# Minibinder design against an IrrE N-terminal-like domain

## The starting design

The target was an IrrE N-terminal-like domain-containing protein from an unclassified member of the Acidobacteriota, and the sequence used may cover only one domain. All structures and binding effects described here were computed, not measured.

Target sequence: MFFLTRKFKKLRLNRHVFSEDDALRICKELDIEIKEAEIEQDGFYLKIHGKATIYISKNLRGLRWLYVILHELAHHLLHASNYQNAAFFCHRLQDSKQHHEAEAFALLAMLPEPFLRRLLTSDLLNELENYPKELVEKRLRLLDIYGV

Starting binder sequence: MDEADEEIKLLREIAKEYEDELEEFDEKGVSNLSEDELEELLKIVKQILFKFFKKFDPDFEEEELDSSFNQEFESREDKISFLRGFLGNFLKR

This is the structural model for those sequences.
């Protein structure tokens, strides 16, 4: 439901395929710092005295890096906007509403419906193998359950 | 040492003040805790975060902590998820 709001339509969520450059540009426009850190989880979000920072594991690269950045960006947009100080430490295996919303945001950004349908109905199925299997499975559930 | 290392180091240093209690809960496993134990662990983690934010925002107050996190957890699973994330990042790194 969050993706139906004016803010997310303006971002072209579920329409535009977000790249690493797109994620970096949006974070810069929103004054969100991205810091690599030695942490056990993939990443987390802190907002301190109005300043937002995404911390990301220095072991992440490529599409896993992009997924985590977009996941934490979603916390900024959906869950932190009314607060000067906020923290989100979502665990990969959790079943919370905030986690699912952040995950849905990232999946819709990386695999928007038009792009996903093109990959599924063409000889481009091999390109889906570049994505972590669990992310593809979760993206397909969004299509099945919510039609997006 | 960059800013990310300093912030994470500070959180771990503050968490270390509660190390004995955190280890006891971690050894049981967060998913195995009673509701009372989950609330006790949550209070400890909130105190750690309060001390952390106070270092950067001297006007930060305890009342802001609950509202700042939008931490009205809707379910037991939400509490478990938050606490696992915190412990995984900041306990015994």

The binder had 93 residues and four helices. Helix 1 lay against the target's strands, with Glu7 pairing with target Lys35 and hydrogen-bonding to Tyr55, and Ile8 resting on target Phe44. On helix 2, Phe52 and Phe53 covered the target's Leu46 and Ile48 patch. Helix 3 ran past target Tyr83 and Asn85, while helix 4 gathered Phe82, Phe86 and Phe90 around target Phe89 and reached along the loop beyond it.

## Helix 1 and the surface around target Phe89

The first variant combined Ala4Asp with Arg93Glu, and predicted affinity was essentially unchanged. Ala4 had nestled against target Lys35 and Tyr55, whereas the aspartate found no lasting partner. Position 93 lost only a marginal contact with target Glu40. Binder Asp2 gained a hydrogen bond to the backbone of target Glu38, perhaps offsetting the losses. Neither swap was kept.

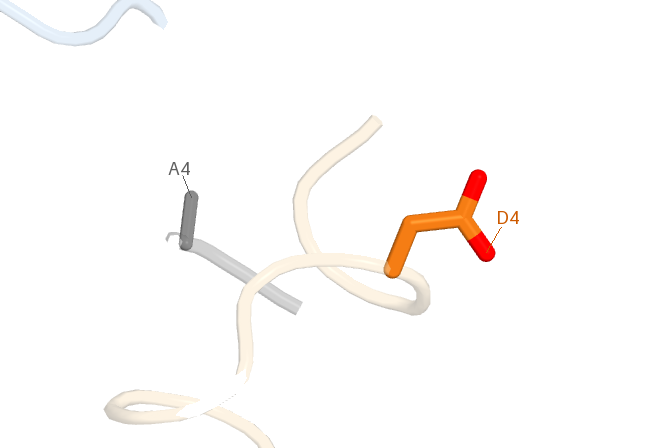
Ala4Asp, with the old binder laid onto the new pose and no target residue near enough to draw; close-ups show old side chains in gray, new ones in orange and target residues in blue. Here and below, any dashes link polar atoms that lie close in one sampled model; a bond that most other predictions lack is treated as absent in the text.

With Glu64Asp and Phe86Lys, the modelled interface deteriorated. Glu64 had only grazed target Asn85, but Phe86 had rested on target Phe89, and the variant could not be placed reliably. A charge in place of that aromatic contact was the likelier cause, though the swaps were not separated.

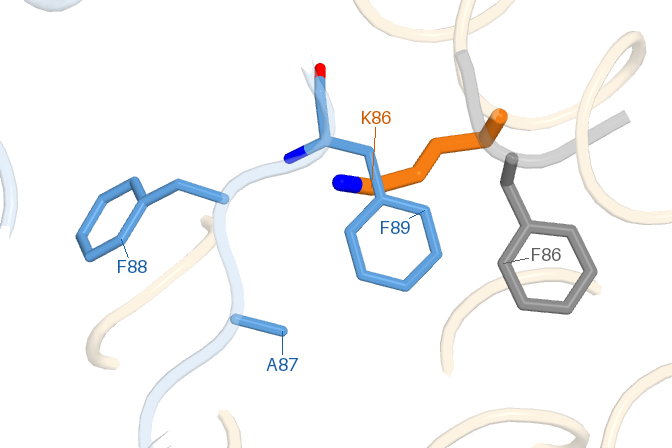
Phe86Lys beside target Ala87, Phe88 and Phe89.

Phe82Gln, on helix 4, increased predicted affinity greatly. The phenylalanine had leaned on target Phe89, while the glutamine lay against Phe88 and hydrogen-bonded to the Phe89 backbone. An amide can satisfy exposed backbone groups on a strand, which a phenyl ring cannot, and this may have helped. Binder Asp2 also gained a salt bridge to target Lys58. This became the best design so far.

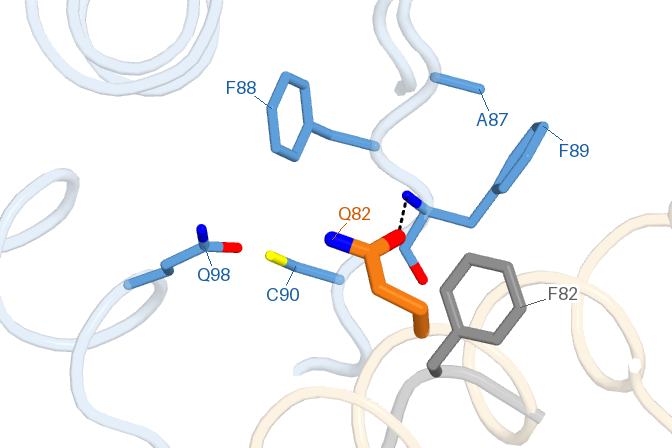
Phe82Gln with target Ala87, Phe88, Phe89, Cys90 and Gln98.

Pairing the reversal Gln82Phe with Gly88Ser left predicted affinity about level. The restored ring touched target Ala87 and Phe89 without the backbone hydrogen bond, and Ser88 merely brushed target Gln41, Cys90 and His91. These contacts did not explain why the earlier gain survived, so that bond could not be called essential. The design retained Gln82 and Gly88.

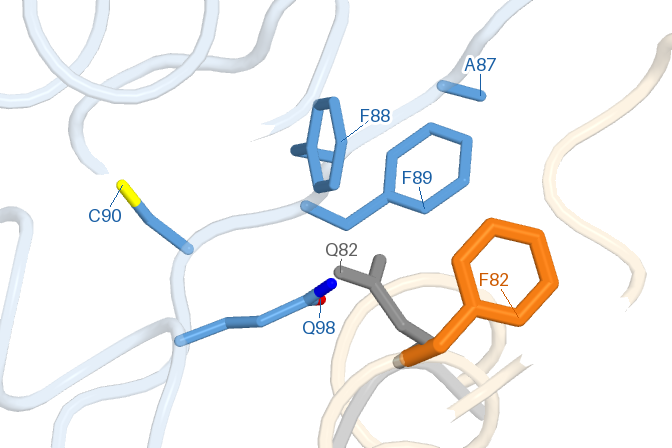
Gln82Phe with target Ala87, Phe88, Phe89, Cys90 and Gln98.

On helix 1, Glu7Ser caused a large decrease in predicted affinity. Glutamate had reached both target Lys35 and Tyr55, and with serine no dependable pose emerged. A short, neutral side chain probably could neither keep those bonds nor offer another contact in their place.

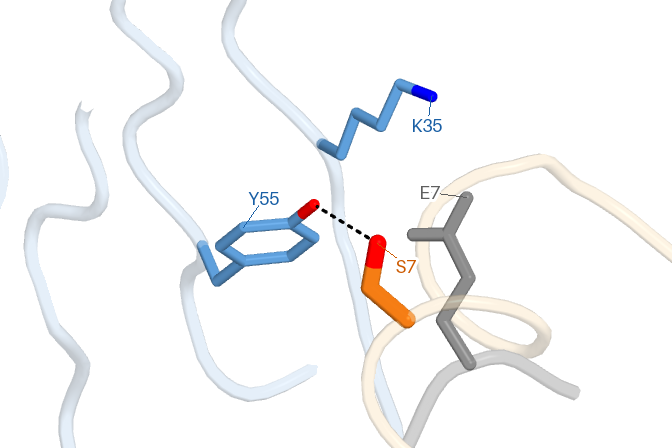
Glu7Ser facing target Lys35 and Tyr55.

## The target's Cys90 to Gln98 stretch

The modelled interface improved with Phe53Tyr and Ser81Asn. Tyr53 covered target Leu46 and Ile48 just as phenylalanine had. Ser81 had touched only target Gln94, whereas Asn81 also met Cys90 and hydrogen-bonded to Ser96 and the His91 backbone. An amide bridging this loop was a plausible source of the gain, although neither swap was tested alone. Both were carried forward.

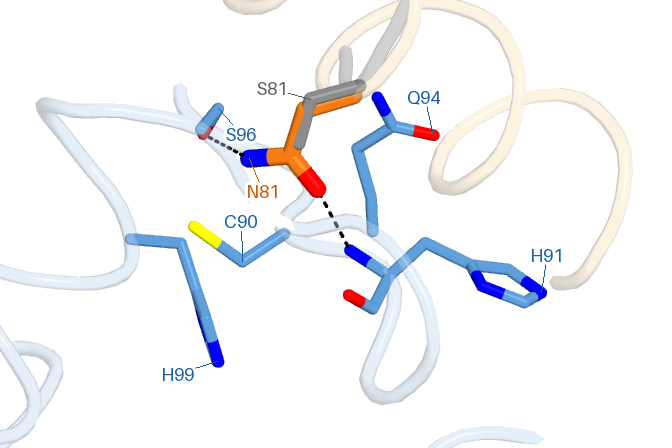
Ser81Asn among target Cys90, His91, Gln94, Ser96 and His99.

Asp78Glu made little difference to predicted affinity. Both acids hydrogen-bonded to target Ser96 and to the backbone of Lys97 and Gln98, where a target helix begins. Exposed backbone NH groups at a helix start suit a carboxylate, and either length apparently served. Asp78 stayed.

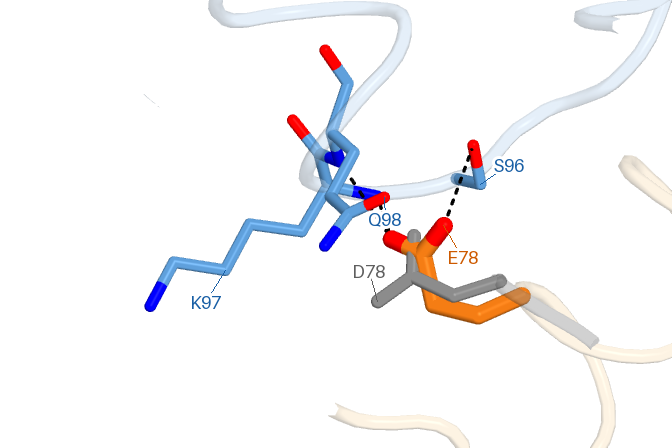
Asp78Glu next to target Ser96, Lys97 and Gln98.

## The face of the target's strands

Predicted affinity decreased sharply with Ile8Phe. In the best design so far, Ile8 sat among target Ile39, Phe44 and Tyr55, but the variant had no reliable pose. Both residues are hydrophobic, so the larger, flat ring probably did not fit the space.

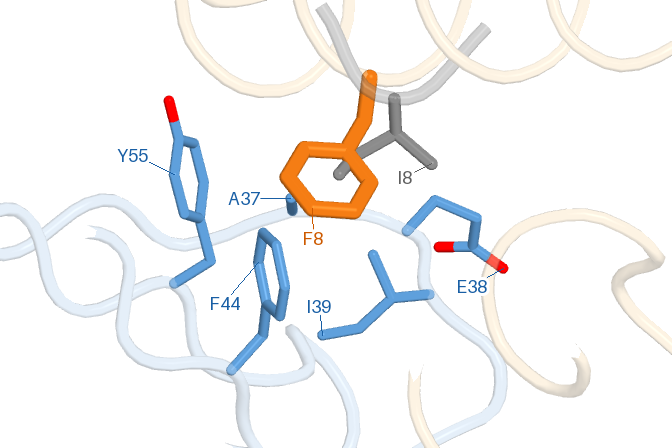
Ile8Phe among target Ala37, Glu38, Ile39, Phe44 and Tyr55.

Arg12Pro made the modelled interface deteriorate severely. Arg12 had only skimmed target residues Glu38 to Glu40, so lost contacts hardly accounted for the variant's uncertain placement. Proline lacks the backbone NH that a helix needs and probably disrupted helix 1.

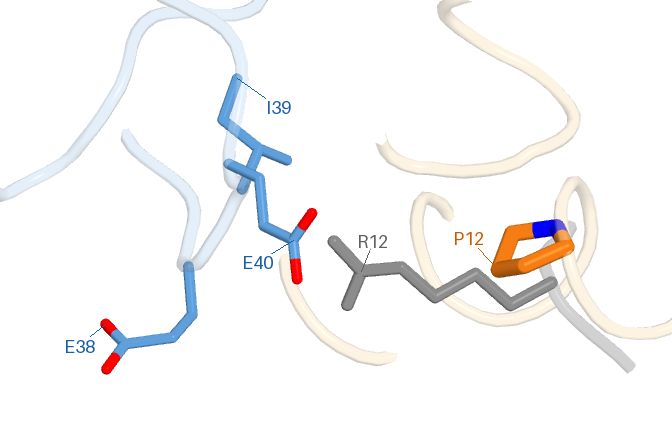
Arg12Pro near target Glu38, Ile39 and Glu40.

Glu7Pro together with Phe90Tyr brought a large decrease in predicted affinity. No convincing pose remained. The proline removed the groups that bonded to target Lys35 and Tyr55 and may have bent helix 1, while the tyrosine added a hydroxyl where Phe90 had met target Phe44 and Phe89. Either could have been responsible.

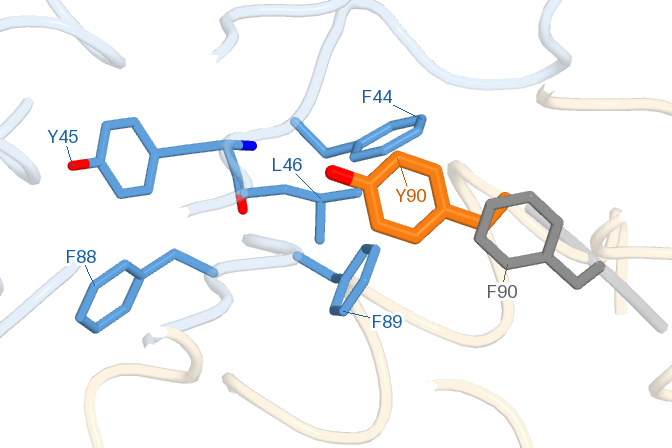
Phe90Tyr, laid onto the earlier design's pose, with target Phe44, Tyr45, Leu46, Phe88 and Phe89.

After Phe52Gln, on helix 2, the modelled interface deteriorated markedly. Phe52 had lain against target Leu46, and the glutamine variant could not be positioned with confidence. A leucine side chain offers an amide nothing to bond with, and the ring may also have supported the binder's own core.

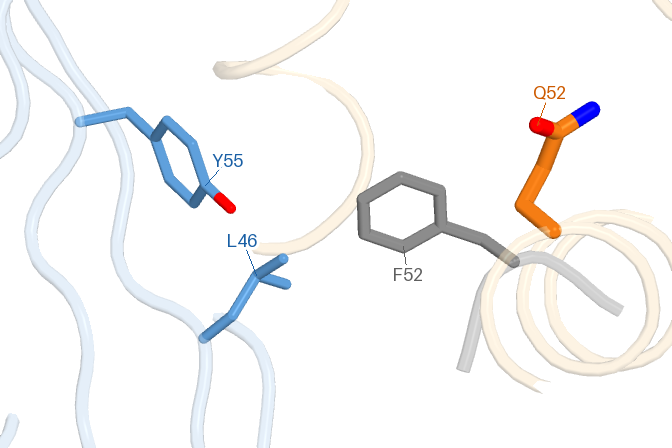
Phe52Gln, laid onto the earlier design's pose, near target Leu46 and Tyr55.

The swap Phe86Tyr decreased predicted affinity steeply. Adding just a hydroxyl to the ring that met target Phe89 left no trustworthy pose. Taken with the Lys86 variant, this suggested a snug, nonpolar site with little tolerance for polar groups.

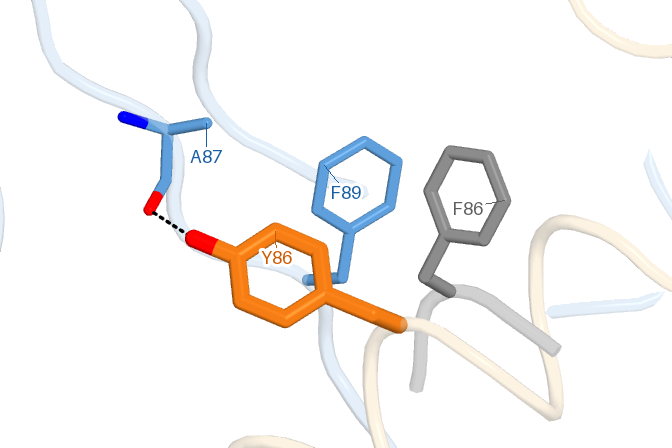
Phe86Tyr beside target Ala87 and Phe89.

Combining Ile8Gly and Phe69Tyr made the modelled interface much worse. Glycine stripped away the side chain that met target Ile39, Phe44 and Tyr55, and it also tends to loosen helices. Phe69 had lain along target Asn85, Ala86 and Ala87. Without a settled pose, the effect of its new hydroxyl could not be judged.

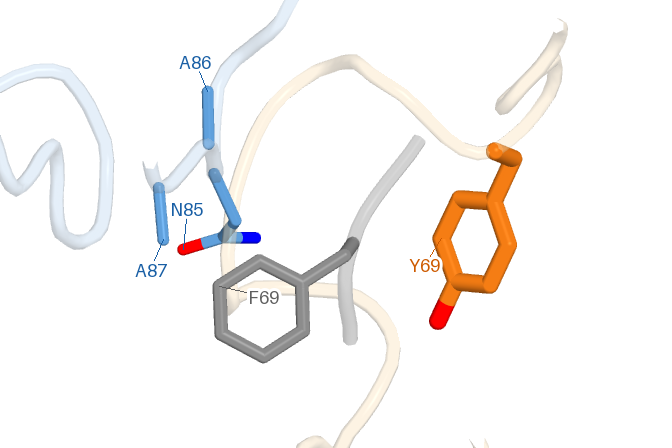
Phe69Tyr, laid onto the earlier design's pose, along target Asn85, Ala86 and Ala87.

## Contacts along helices 1, 3 and 4

Asp2Leu with Asn81Gln decreased predicted affinity substantially. Leu2 lost the salt bridge to target Lys58 and found no replacement. Gln81 still bonded to target Ser96, but traded the His91 backbone for the Leu93 backbone and His99, and left Cys90 and Gln94. The lost charge pair, the longer amide or both may have mattered.

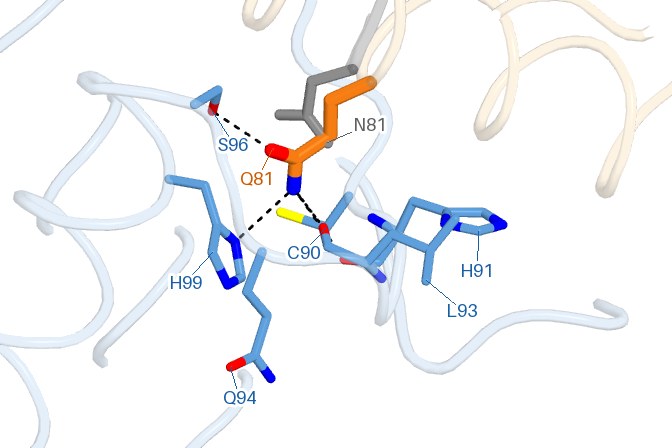
Asn81Gln among target Cys90, His91, Leu93, Gln94, Ser96 and His99.

For Glu7Tyr plus Arg12Lys, predicted affinity held roughly steady. The pose shifted, with Tyr7 lying on target Ile48 instead of bonding to Lys35 and Tyr55, and Lys12 making no persistent contact. Binder Asp2 switched its salt bridge from target Lys58 to Lys35. The new arrangement apparently compensated for losing the glutamate, but it was not adopted.

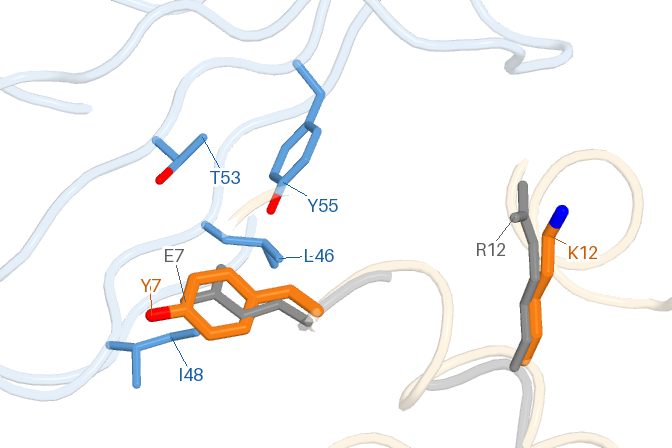
Glu7Tyr and Arg12Lys, with the old binder laid onto the new pose, and target Leu46, Ile48, Thr53 and Tyr55.

The modelled interface deteriorated greatly with Glu7Lys and Asp59Glu. Lys7 also moved to target Ile48, while position 59 had no stable contact in either form. Binder Asp5 lost its bonds to target Glu38 and Lys58. Lysine may have been repelled by target Lys35 while covering Ile48 less well than tyrosine, though its effect was not isolated.

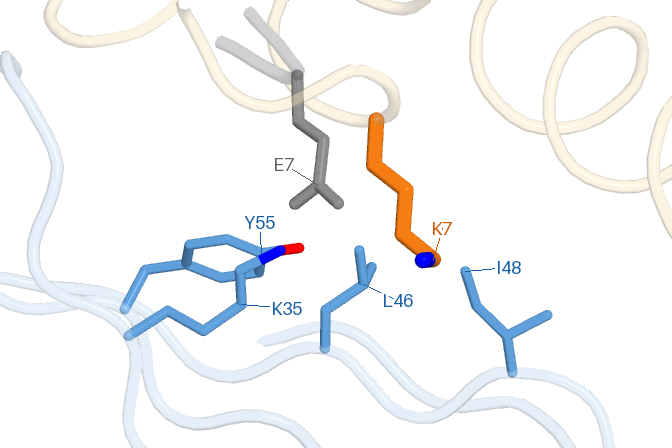
Glu7Lys with target Lys35, Leu46, Ile48 and Tyr55.

Ile8Thr and Glu77Asp together produced a large decrease in predicted affinity. The variant lacked a credible pose. Threonine is branched like isoleucine but smaller and polar, probably a poor match for target Ile39, Phe44 and Tyr55. Shortening Glu77, which had touched target Ser96, may also have contributed.

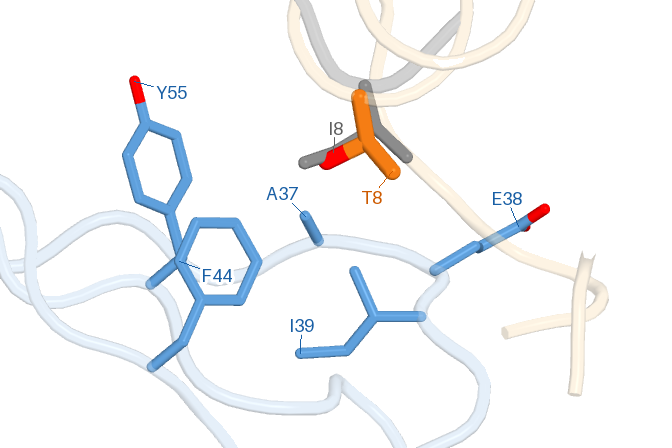
Ile8Thr, laid onto the earlier design's pose, among target Ala37, Glu38, Ile39, Phe44 and Tyr55.

Predicted affinity increased with Glu72Gln and Asn89Val. Glu72 had scarcely reached target Tyr83, whereas Gln72 lay against Tyr83, Ala86 and Phe88, hydrogen-bonded to the Ala87 backbone and used its own backbone to bond with Gln98. Val89 gave up asparagine's hydrogen bond to the target Gln41 backbone but added contacts with Phe44 and Phe89. A neutral amide along the strand and a nonpolar group between aromatic rings could each have helped, and both swaps were kept.

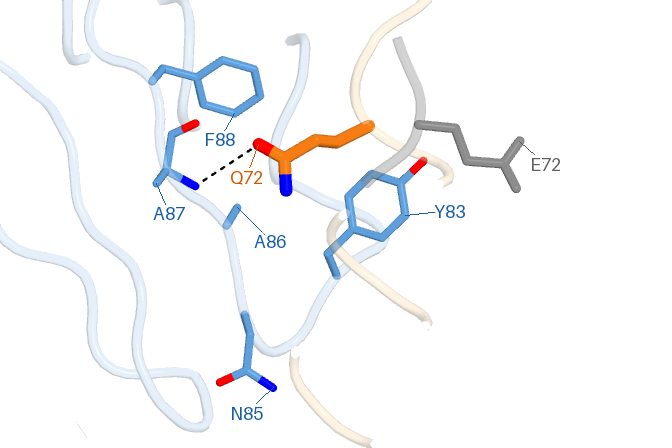
Glu72Gln with target Tyr83, Asn85, Ala86, Ala87 and Phe88.

## The resulting complex

That last variant was the best design overall, carrying Phe53Tyr, Glu72Gln, Ser81Asn, Phe82Gln and Asn89Val. Its interface was confidently modelled, and its predicted affinity was far above that of the starting design.

Final binder sequence: MDEADEEIKLLREIAKEYEDELEEFDEKGVSNLSEDELEELLKIVKQILFKFYKKFDPDFEEEELDSSFNQQFESREDKINQLRGFLGVFLKR

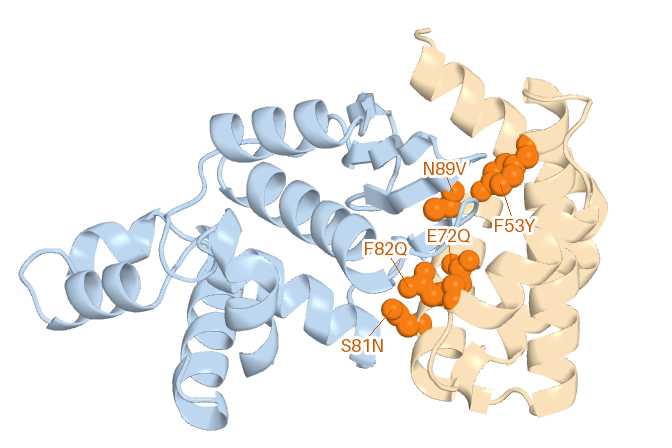
The whole final complex, with the target in pale blue, the binder in pale orange and side chains that differ from the start as orange spheres.

## What the target wants

The predictions favored closely fitted hydrophobic side chains on the target's strands: Ile8 against target Ile39, Phe44 and Tyr55, and Phe86 against target Phe89. Val89 joined this cluster as part of a paired swap. Either phenylalanine or tyrosine at 53 covered target Leu46 and Ile48. Phe52 also appeared worth preserving, although it had no steady target contact in the final model.

Along target Ala87 to Gln98, the predictions favored side chains able to bond to backbone, namely Gln72, Asn81, Gln82 and either acid at 78. Of the amides, only Gln82 was introduced alone, and phenylalanine matched it when Ser88 was present. On helix 1 and just before it, acids suited target Lys35 and Lys58, particularly Glu7, whose only comparable alternative was tyrosine, alongside Lys12 in a shifted pose.

The predictions argued against proline in helix 1, extra bulk at 8, polar groups at 52 or 86, and serine at 7. With less certainty, because they came in pairs, they also disfavored small residues at 8, lysine at 7, tyrosine at 69 or 90, and lengthening Asn81 while removing the charge at 2.